# Side-chain swaps in a minibinder against TagF

The target is the type VI secretion system-associated protein TagF, from Gammaproteobacteria.

Target sequence: MGLYGKLPGYGDFIERNLPQTFVRPWDQWLQQVIAGSRQMLGEHWMDSYLTAPVWRFALSPGCVDDLAWLGIVLPSVDRVGRYFPLTIAVPATASTHVSLSMHCNGDWFRHLQEIGIACLENSPSVDALLEVLAQLNAPVTPLWNIQPHRGPLAGQCLMLSPKPTATDEETDSSPQNASSARPLDLNLMQSLNWNEALLRQQRSSYSLWYAAAGEDGNDVLLSCKGLPQTAGFTAMLTGQWQEYGWNLVI

Starting minibinder: DDDDIDDFFGDKRYYGRVGRVLAKFFLKYAKKYGLTEEEFEKKQRFATRDDSDDDEEEYIEFLKSV

This is the structural model for those sequences.
Amino acid sequence: MGLYGKLPGYGDFIERNLPQTFVRPWDQWLQQVIAGSRQMLGEHWMDSYLTAPVWRFALSPGCVDDLAWLGIVLPSVDRVGRYFPLTIAVPATASTHVSLSMHCNGDWFRHLQEIGIACLENSPSVDALLEVLAQLNAPVTPLWNIQPHRGPLAGQCLMLSPKPTATDEETDSSPQNASSARPLDLNLMQSLNWNEALLRQQRSSYSLWYAAAGEDGNDVLLSCKGLPQTAGFTAMLTGQWQEYGWNLVI
Amino acid sequence: DDDDIDDFFGDKRYYGRVGRVLAKFFLKYAKKYGLTEEEFEKKQRFATRDDSDDDEEEYIEFLKSV
């Protein structure tokens, strides 16, 4: 489990268990988008930073290095009041099914988010934080096992498994009249495979971002090429998606 | 404390635990350095790895300067 950024008990940057191939492009990206968002928001920037959520992320190969990455990033502060986000992350192999990894690790992300928030609340030492993180199980990182066939067509074929037979424990109701006219019924795995295939076809690299809403808002799932640029990151601080160039999908 | 947060930020809502914690740090440091909310926000810095060394004493002196 790797750490990068500021902790409330420390004046210096904290960097643990992360290769420079991650840290350098990640830091460069954060500094660029923080500086840019500060310019875009002016006097409203601080209010937005103070209300920004914890962001869960899944990075494809090519976002920062040639590995996939899973983690969180949250607003943080050092011991004298300088702001910089805290990142907690783990690498995954380049063959990782990034979309499925985002969806299947809900408990891991939740525990990581609680640890990150508790870190701000309690100002632990780096060694204490690393010890707590070491007690977490590794995330599940399923492989992207669909062998690509690069034919001359720019198309995708998803081969659907036959639906499992509903067993005799089937509940009841209505009917039997629809077996030959049944609607298309993609399960979550099939939908995630389709999405992953499209993302890999359309983009050299991509990132997925998730924030759970507070009491009054909606959960947000983001997808973009590479890492979010300045305007996209500004929306992640403000929640003003269309104003900063995101396309809302219903 | 939550009353101090409401007084300092007015009607603004903090919708999560992260926001509440960061607001408490903001209030703590503004009070510690004798700054109003506007003064502290204007003087707030981000740390950068590309500058020479982070210097806490230099930053504290900047916060106290006119």

All structures and binding outcomes here are computed predictions, not measurements.

## Candidate 1: L22M

Binder L22, in helix 2, rests against target L50, P75 and S76. Introducing L22M is predicted to raise binding, and this becomes the parent, the design that further swaps build on. Methionine keeps those partners and adds target Y83, probably because its longer, flexible chain reaches further across this largely nonpolar surface.

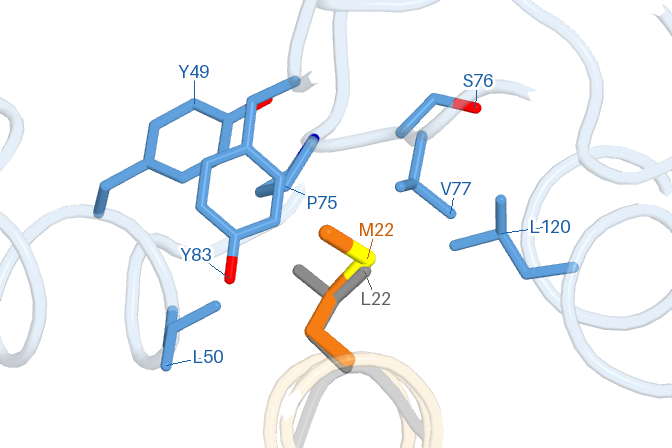
L22M, old side chain gray and new orange, with target Y49, L50, P75, S76, V77, Y83 and L120 in blue. These views use one predicted model apiece and draw its polar contacts as dashes; the discussion ignores those that don't recur across predictions.

## Candidate 2: F25V+R45Q+F46A+R49H

Binder F25, in helix 2, covers target P8 and V77. In the loop after helix 3, R45 pairs backbones with target Y83, F46 sits among target I34, R38, W45, Y83 and F84, and R49 bonds to target Y4 and E15.

Predicted affinity stands far below the parent's. The binder shifts, V25 keeps only target V77, the backbone pairing goes, and A46 and H49 find no steady partner. The loop seems to have lost its anchorage, though no single swap can be blamed.

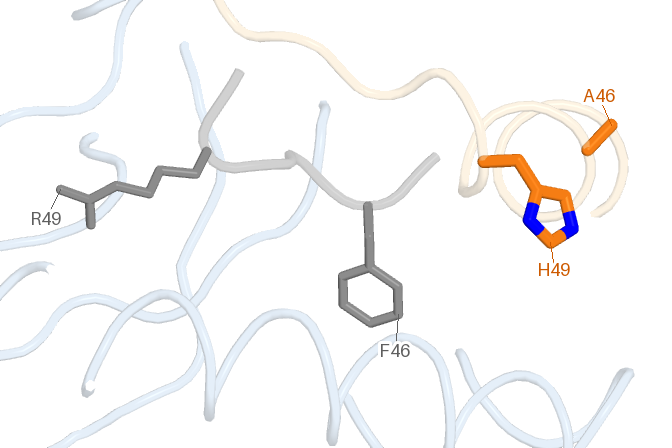
F46A and R49H, with the old binder laid onto the new pose.

## Candidate 3: F40Y+F46I

Binder F40, in helix 3, only grazes target G81, while F46 occupies the patch around target I34 and W45. Modelled binding is stronger, and both swaps pass into the parent. The new hydroxyl of Y40 hydrogen-bonds to the target G81 backbone, and I46 holds target I34, R38 and W45 while giving up Y83 and F84. Either the added bond or the compact branched chain could explain the gain.

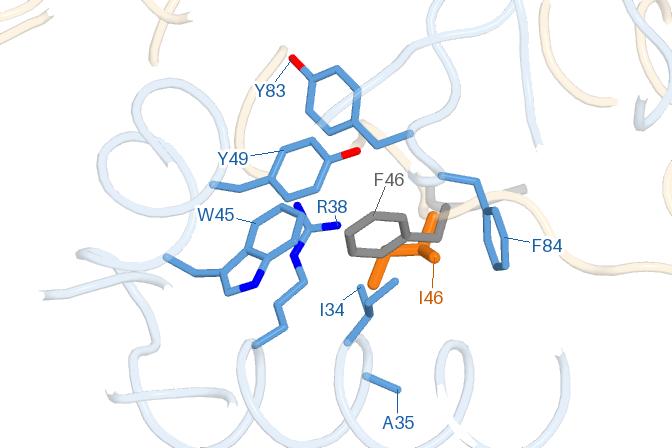
F46I among target I34, A35, R38, W45, Y49, Y83 and F84.

## Candidate 4: R17K+R45K+I46K+T48G

Binder R17, in helix 2, forms salt bridges with target E114 and E121. In the loop, R45 pairs with target Y83, I46 fills its patch, and T48 touches target Q31.

These swaps are expected to lower binding sharply. K17 still touches target I117 but loses the bridges, and the swapped loop positions largely disengage. A charge facing a greasy patch, a floppy glycine and lysine's shorter reach at 17 are all plausible costs.

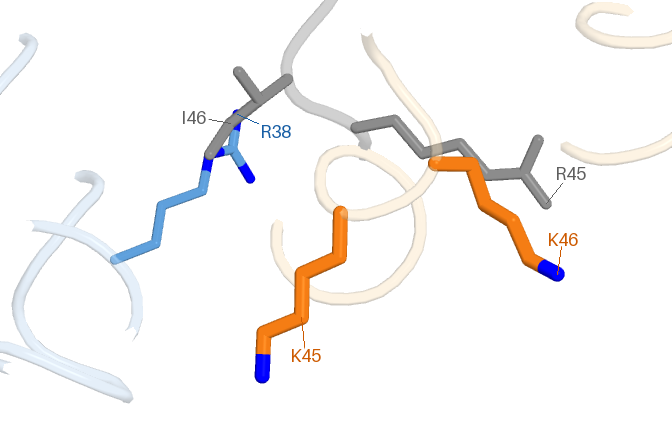
I46K and R45K near target R38, with the old binder laid onto the new pose.

## Candidate 5: T48S

Binder T48 leans on target Q31 from the loop. Computed affinity after T48S falls far below the parent's. Serine leaves that partner and merely brushes target R38, which loses hydrogen bonds to binder E41 and Q44. Only a methyl group is gone, so threonine's branch probably helps shape the loop as well as making contact.

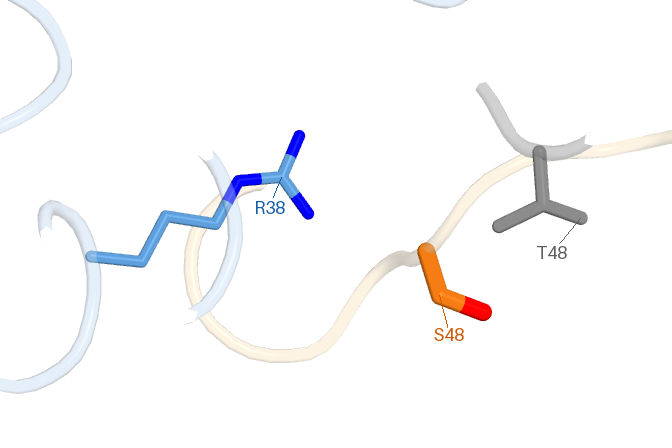
T48S near target R38, with the old binder laid onto the new pose.

## Candidate 6: R49P

The binder's loop residue R49 hydrogen-bonds to target Y4, lies against F13 and pairs with E15. Predicted binding after R49P is weaker. Proline touches target F13 and D27, but cannot replace the hydrogen bond or salt bridge, which likely accounts for the loss.

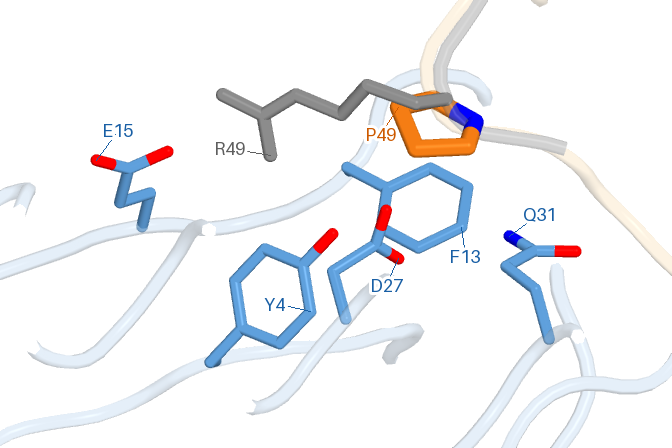
R49P with target Y4, F13, E15, D27 and Q31.

## Candidate 7: Y29W+I46M

Binder Y29, in helix 2, lies along target R79, V80 and G81 and bonds to the R79 backbone; I46 meets target I34, R38 and W45. Introducing the pair is predicted to lower binding greatly. Tryptophan keeps the packing without the bond, and methionine makes no lasting contact. This suggests that hydrophobicity alone is insufficient at 46, though the two effects are not separated.

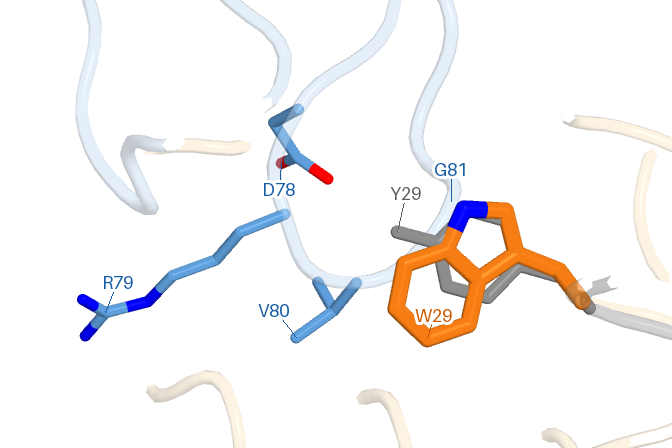
Y29W beside target D78, R79, V80 and G81.

## Candidate 8: F9Y+D55E

Binder F9, in helix 1, touches target L50 and T51, while D55, just before helix 4, skims target R82. Modelled affinity stands about level with that of the parent, which is kept. Y9 retains only target T51, E55 stays peripheral, and binder E56 gains a salt bridge to target R82. Small losses and gains may cancel.

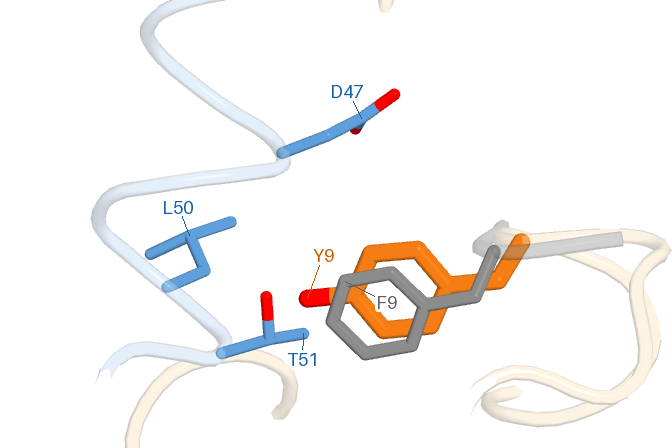
F9Y with target D47, L50 and T51.

## Candidate 9: I46S+D51F

Binder I46 sits on target I34, R38 and W45; D51, further along the loop, has no steady partner. Computed binding is much weaker. Serine leaves the patch, and F51 bonds to target R82 only through its backbone. The new ring apparently does nothing to repay the lost nonpolar contact.

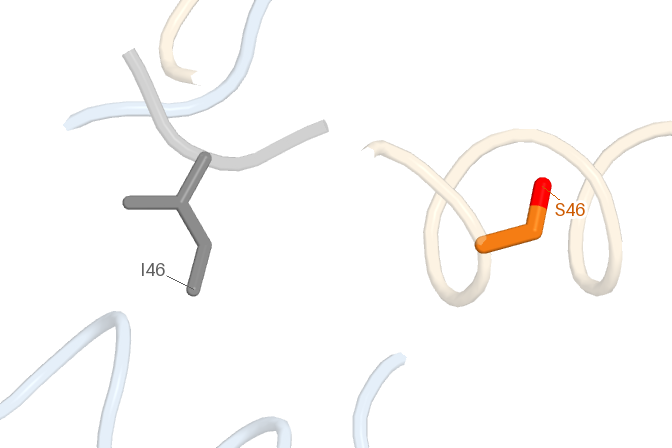
I46S, with the old binder laid onto the new pose.

## Candidate 10: M22S+R45W

Binder M22 nestles among target L50, P75, S76, Y83 and L120, and R45 pairs backbones with target Y83. These swaps are expected to lower binding severely. The binder cannot be placed reliably, so there are no new contacts to read. Serine would plausibly leave a cavity, and tryptophan may also disturb the loop.

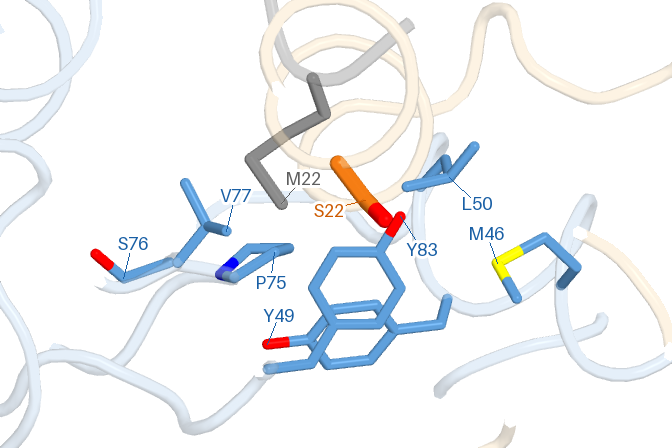
M22S laid onto the parent's pose, with target M46, Y49, L50, P75, S76, V77 and Y83.

## Candidate 11: Y33L+Y59L

Binder Y33, in helix 2, hydrogen-bonds to the target V80 backbone, and Y59, in helix 4, covers target V80 and R82. Predicted affinity drops far below the parent's. The binder shifts, L33 loses contact, and L59 keeps only target V80. Leucine probably lacks the reach, and at 33 the hydroxyl, to clasp this target loop.

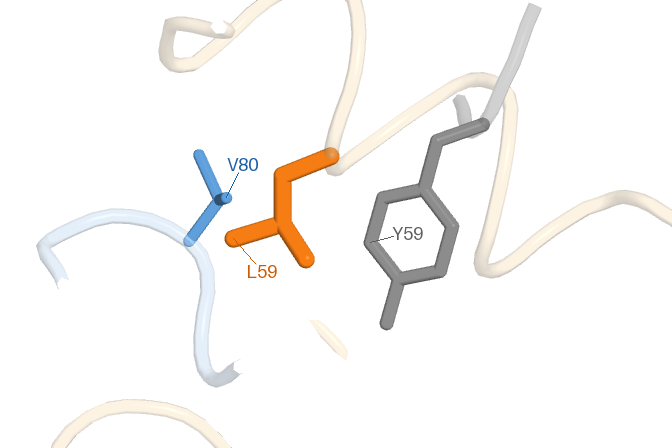
Y59L beside target V80, with the old binder laid onto the new pose.

## Candidate 12: F9N+Y33N+T48M+E56T

Binder F9, Y33 and T48 meet target T51, V80 and Q31 respectively. E56, in helix 4, touches target V80 and forms a salt bridge with R79. Modelled binding is far weaker, and no trustworthy placement emerges. Disturbing several separate contacts at once may be too much, but the cost cannot be apportioned.

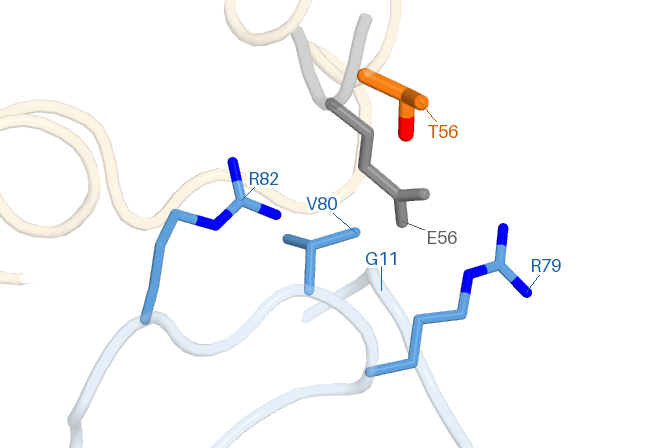
E56T laid onto the parent's pose, with target G11, R79, V80 and R82.

## Candidate 13: F8E+D53A

Binder F8, in helix 1, rests on target L50, while loop residue D53 sits near the like charge of target D12. Introducing the pair is predicted to lower binding steeply. A53 removes that repulsion and makes a backbone bond to target D12, but E8 disengages, and binder R13 and Y14 lose contacts too. Putting a charge at a nonpolar contact likely outweighs any relief at 53.

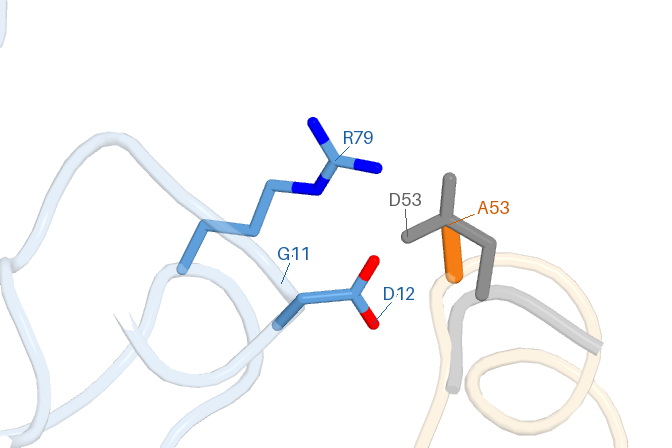
D53A with target G11, D12 and R79.

## Candidate 14: F25P+F26L

In binder helix 2, F25 covers target P8 and V77, and F26 covers target M46 and L50. Computed affinity stands far below the parent's. P25 only grazes target L120, L26 settles against target L50, V77 and Y83, and binder helix 1 loses contacts. Beyond the loss of two rings, proline probably distorts the helix, since it lacks a backbone hydrogen-bond donor.

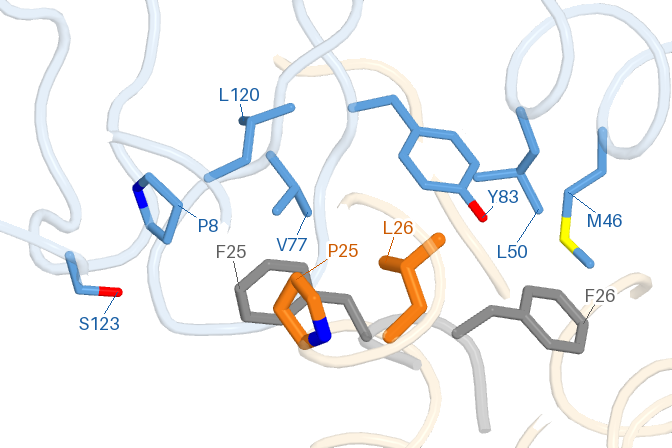
F25P and F26L with target P8, M46, L50, V77, Y83, L120 and S123.

## Candidate 15: Y29A+E41S

Binder Y29 lines target R79 to G81. E41, in helix 3, touches target M46 and bonds through its backbone to target R38. Predicted binding is much weaker. Alanine no longer reaches the target loop, and serine scarcely meets either old partner, so lost packing at both sites is a reasonable explanation.

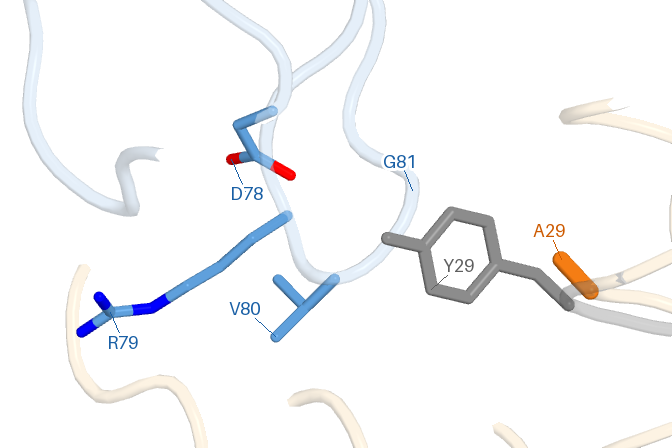
Y29A beside target D78, R79, V80 and G81.

## Candidate 16: E41R+I46A

Binder E41 contacts target R38 and M46, next to where I46 meets target I34, R38 and W45. These swaps are expected to lower binding. R41 gains a salt bridge to target D47, while A46 loses the patch. The bridge may partly compensate, as this drop is smaller than in other candidates that vacate the patch.

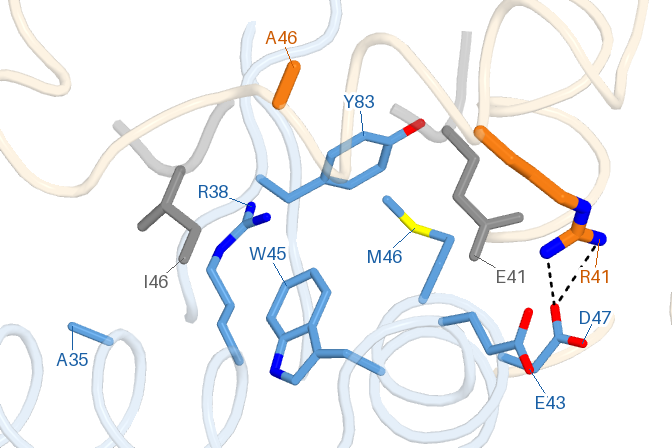
E41R and I46A with target A35, R38, E43, W45, M46, D47 and Y83.

## Candidate 17: K12T+Y15I+E41V+R45P

In the binder's first loop, K12 and Y15 brush target D47 and T51 respectively. Binder E41 meets target R38 and M46, and R45 pairs with target Y83.

Modelled affinity stands below the parent's. T12 and I15 make no steady contact, V41 touches target E43 and M46 without the R38 bond, and P45 preserves the backbone pairing. Binder Q44 loses hydrogen bonds, but packing is gained nearby, and the contacts point to no clear cause.

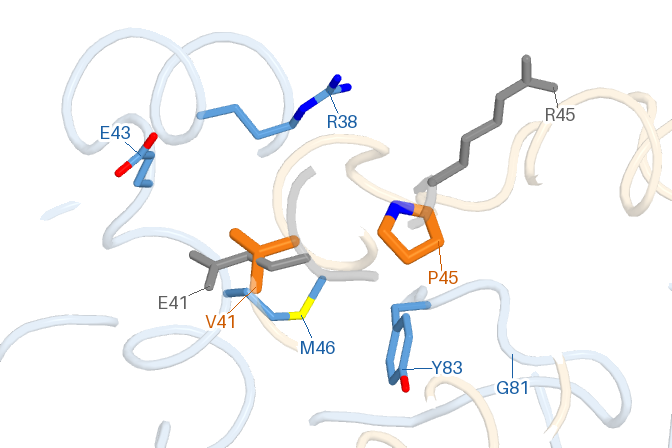
R45P and E41V with target R38, E43, M46, G81 and Y83.

## Candidate 18: V21I+Y29F+R45K+D55N

Binder V21, in helix 2, touches target L120 and E121, and Y29 lines target R79 to G81. Binder R45 pairs with target Y83, and D55 skims target R82.

Computed binding is stronger, and all four swaps are kept. I21 holds the same partners, while F29 gives up the bond to target R79 and adds packing on V77. K45 keeps the backbone pairing and touches target R82, to which N55 now hydrogen-bonds. A closer fit around this target loop seems likely, though no swap is isolated.

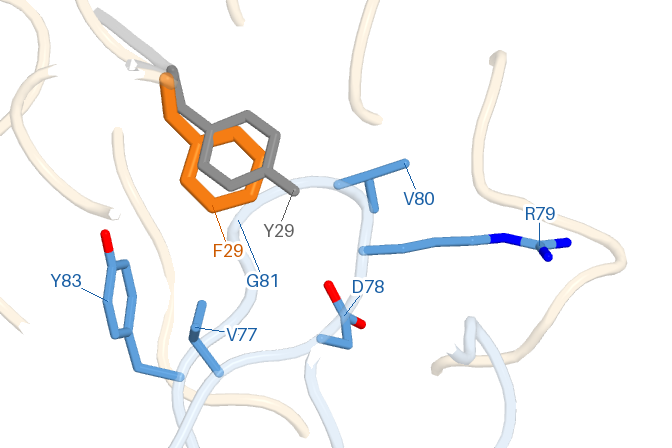
Y29F with target V77, D78, R79, V80, G81 and Y83.

## The resulting design

Candidate 18 is the best overall, with predicted binding far stronger than the start's. It carries V21I+L22M+Y29F+F40Y+R45K+F46I+D55N.

Final sequence: DDDDIDDFFGDKRYYGRVGRIMAKFFLKFAKKYGLTEEEYEKKQKIATRDDSDDNEEEYIEFLKSV

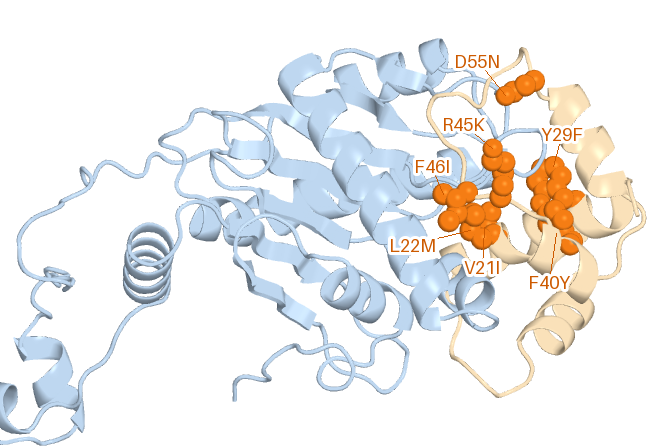
The final complex, target pale blue and binder pale orange, with side chains that differ from the start as orange spheres.

## What TagF wants from a binder

The predictions favor a nonpolar binder face against target L50, P75, V77 and L120. Methionine at binder position 22 is the one gain traced to a single swap. Around it, the best design has phenylalanines at 8, 25 and 26, with R17 reaching target E114 and E121 at the edge.

Around target R79 to Y83, they favor aromatic rings and hydrogen bonds to the exposed backbone. That means binder tyrosines at 33, 40 and 59, and a ring at 29 whose hydroxyl appears dispensable. Binder N55 and E56 engage target R82 and R79.

In the binder's long loop, they favor isoleucine or phenylalanine at 46, threonine at 48 and arginine at 49. Position 45 works mainly through its backbone, and arginine, lysine and proline can each support that pairing.

The clearest swaps to avoid are T48S and R49P, each predicted to weaken binding alone. Combined swaps also argue against small, charged or flexible chains at binder position 46, a charge at 8, proline within helix 2, and much smaller residues at 22, 29 or 33.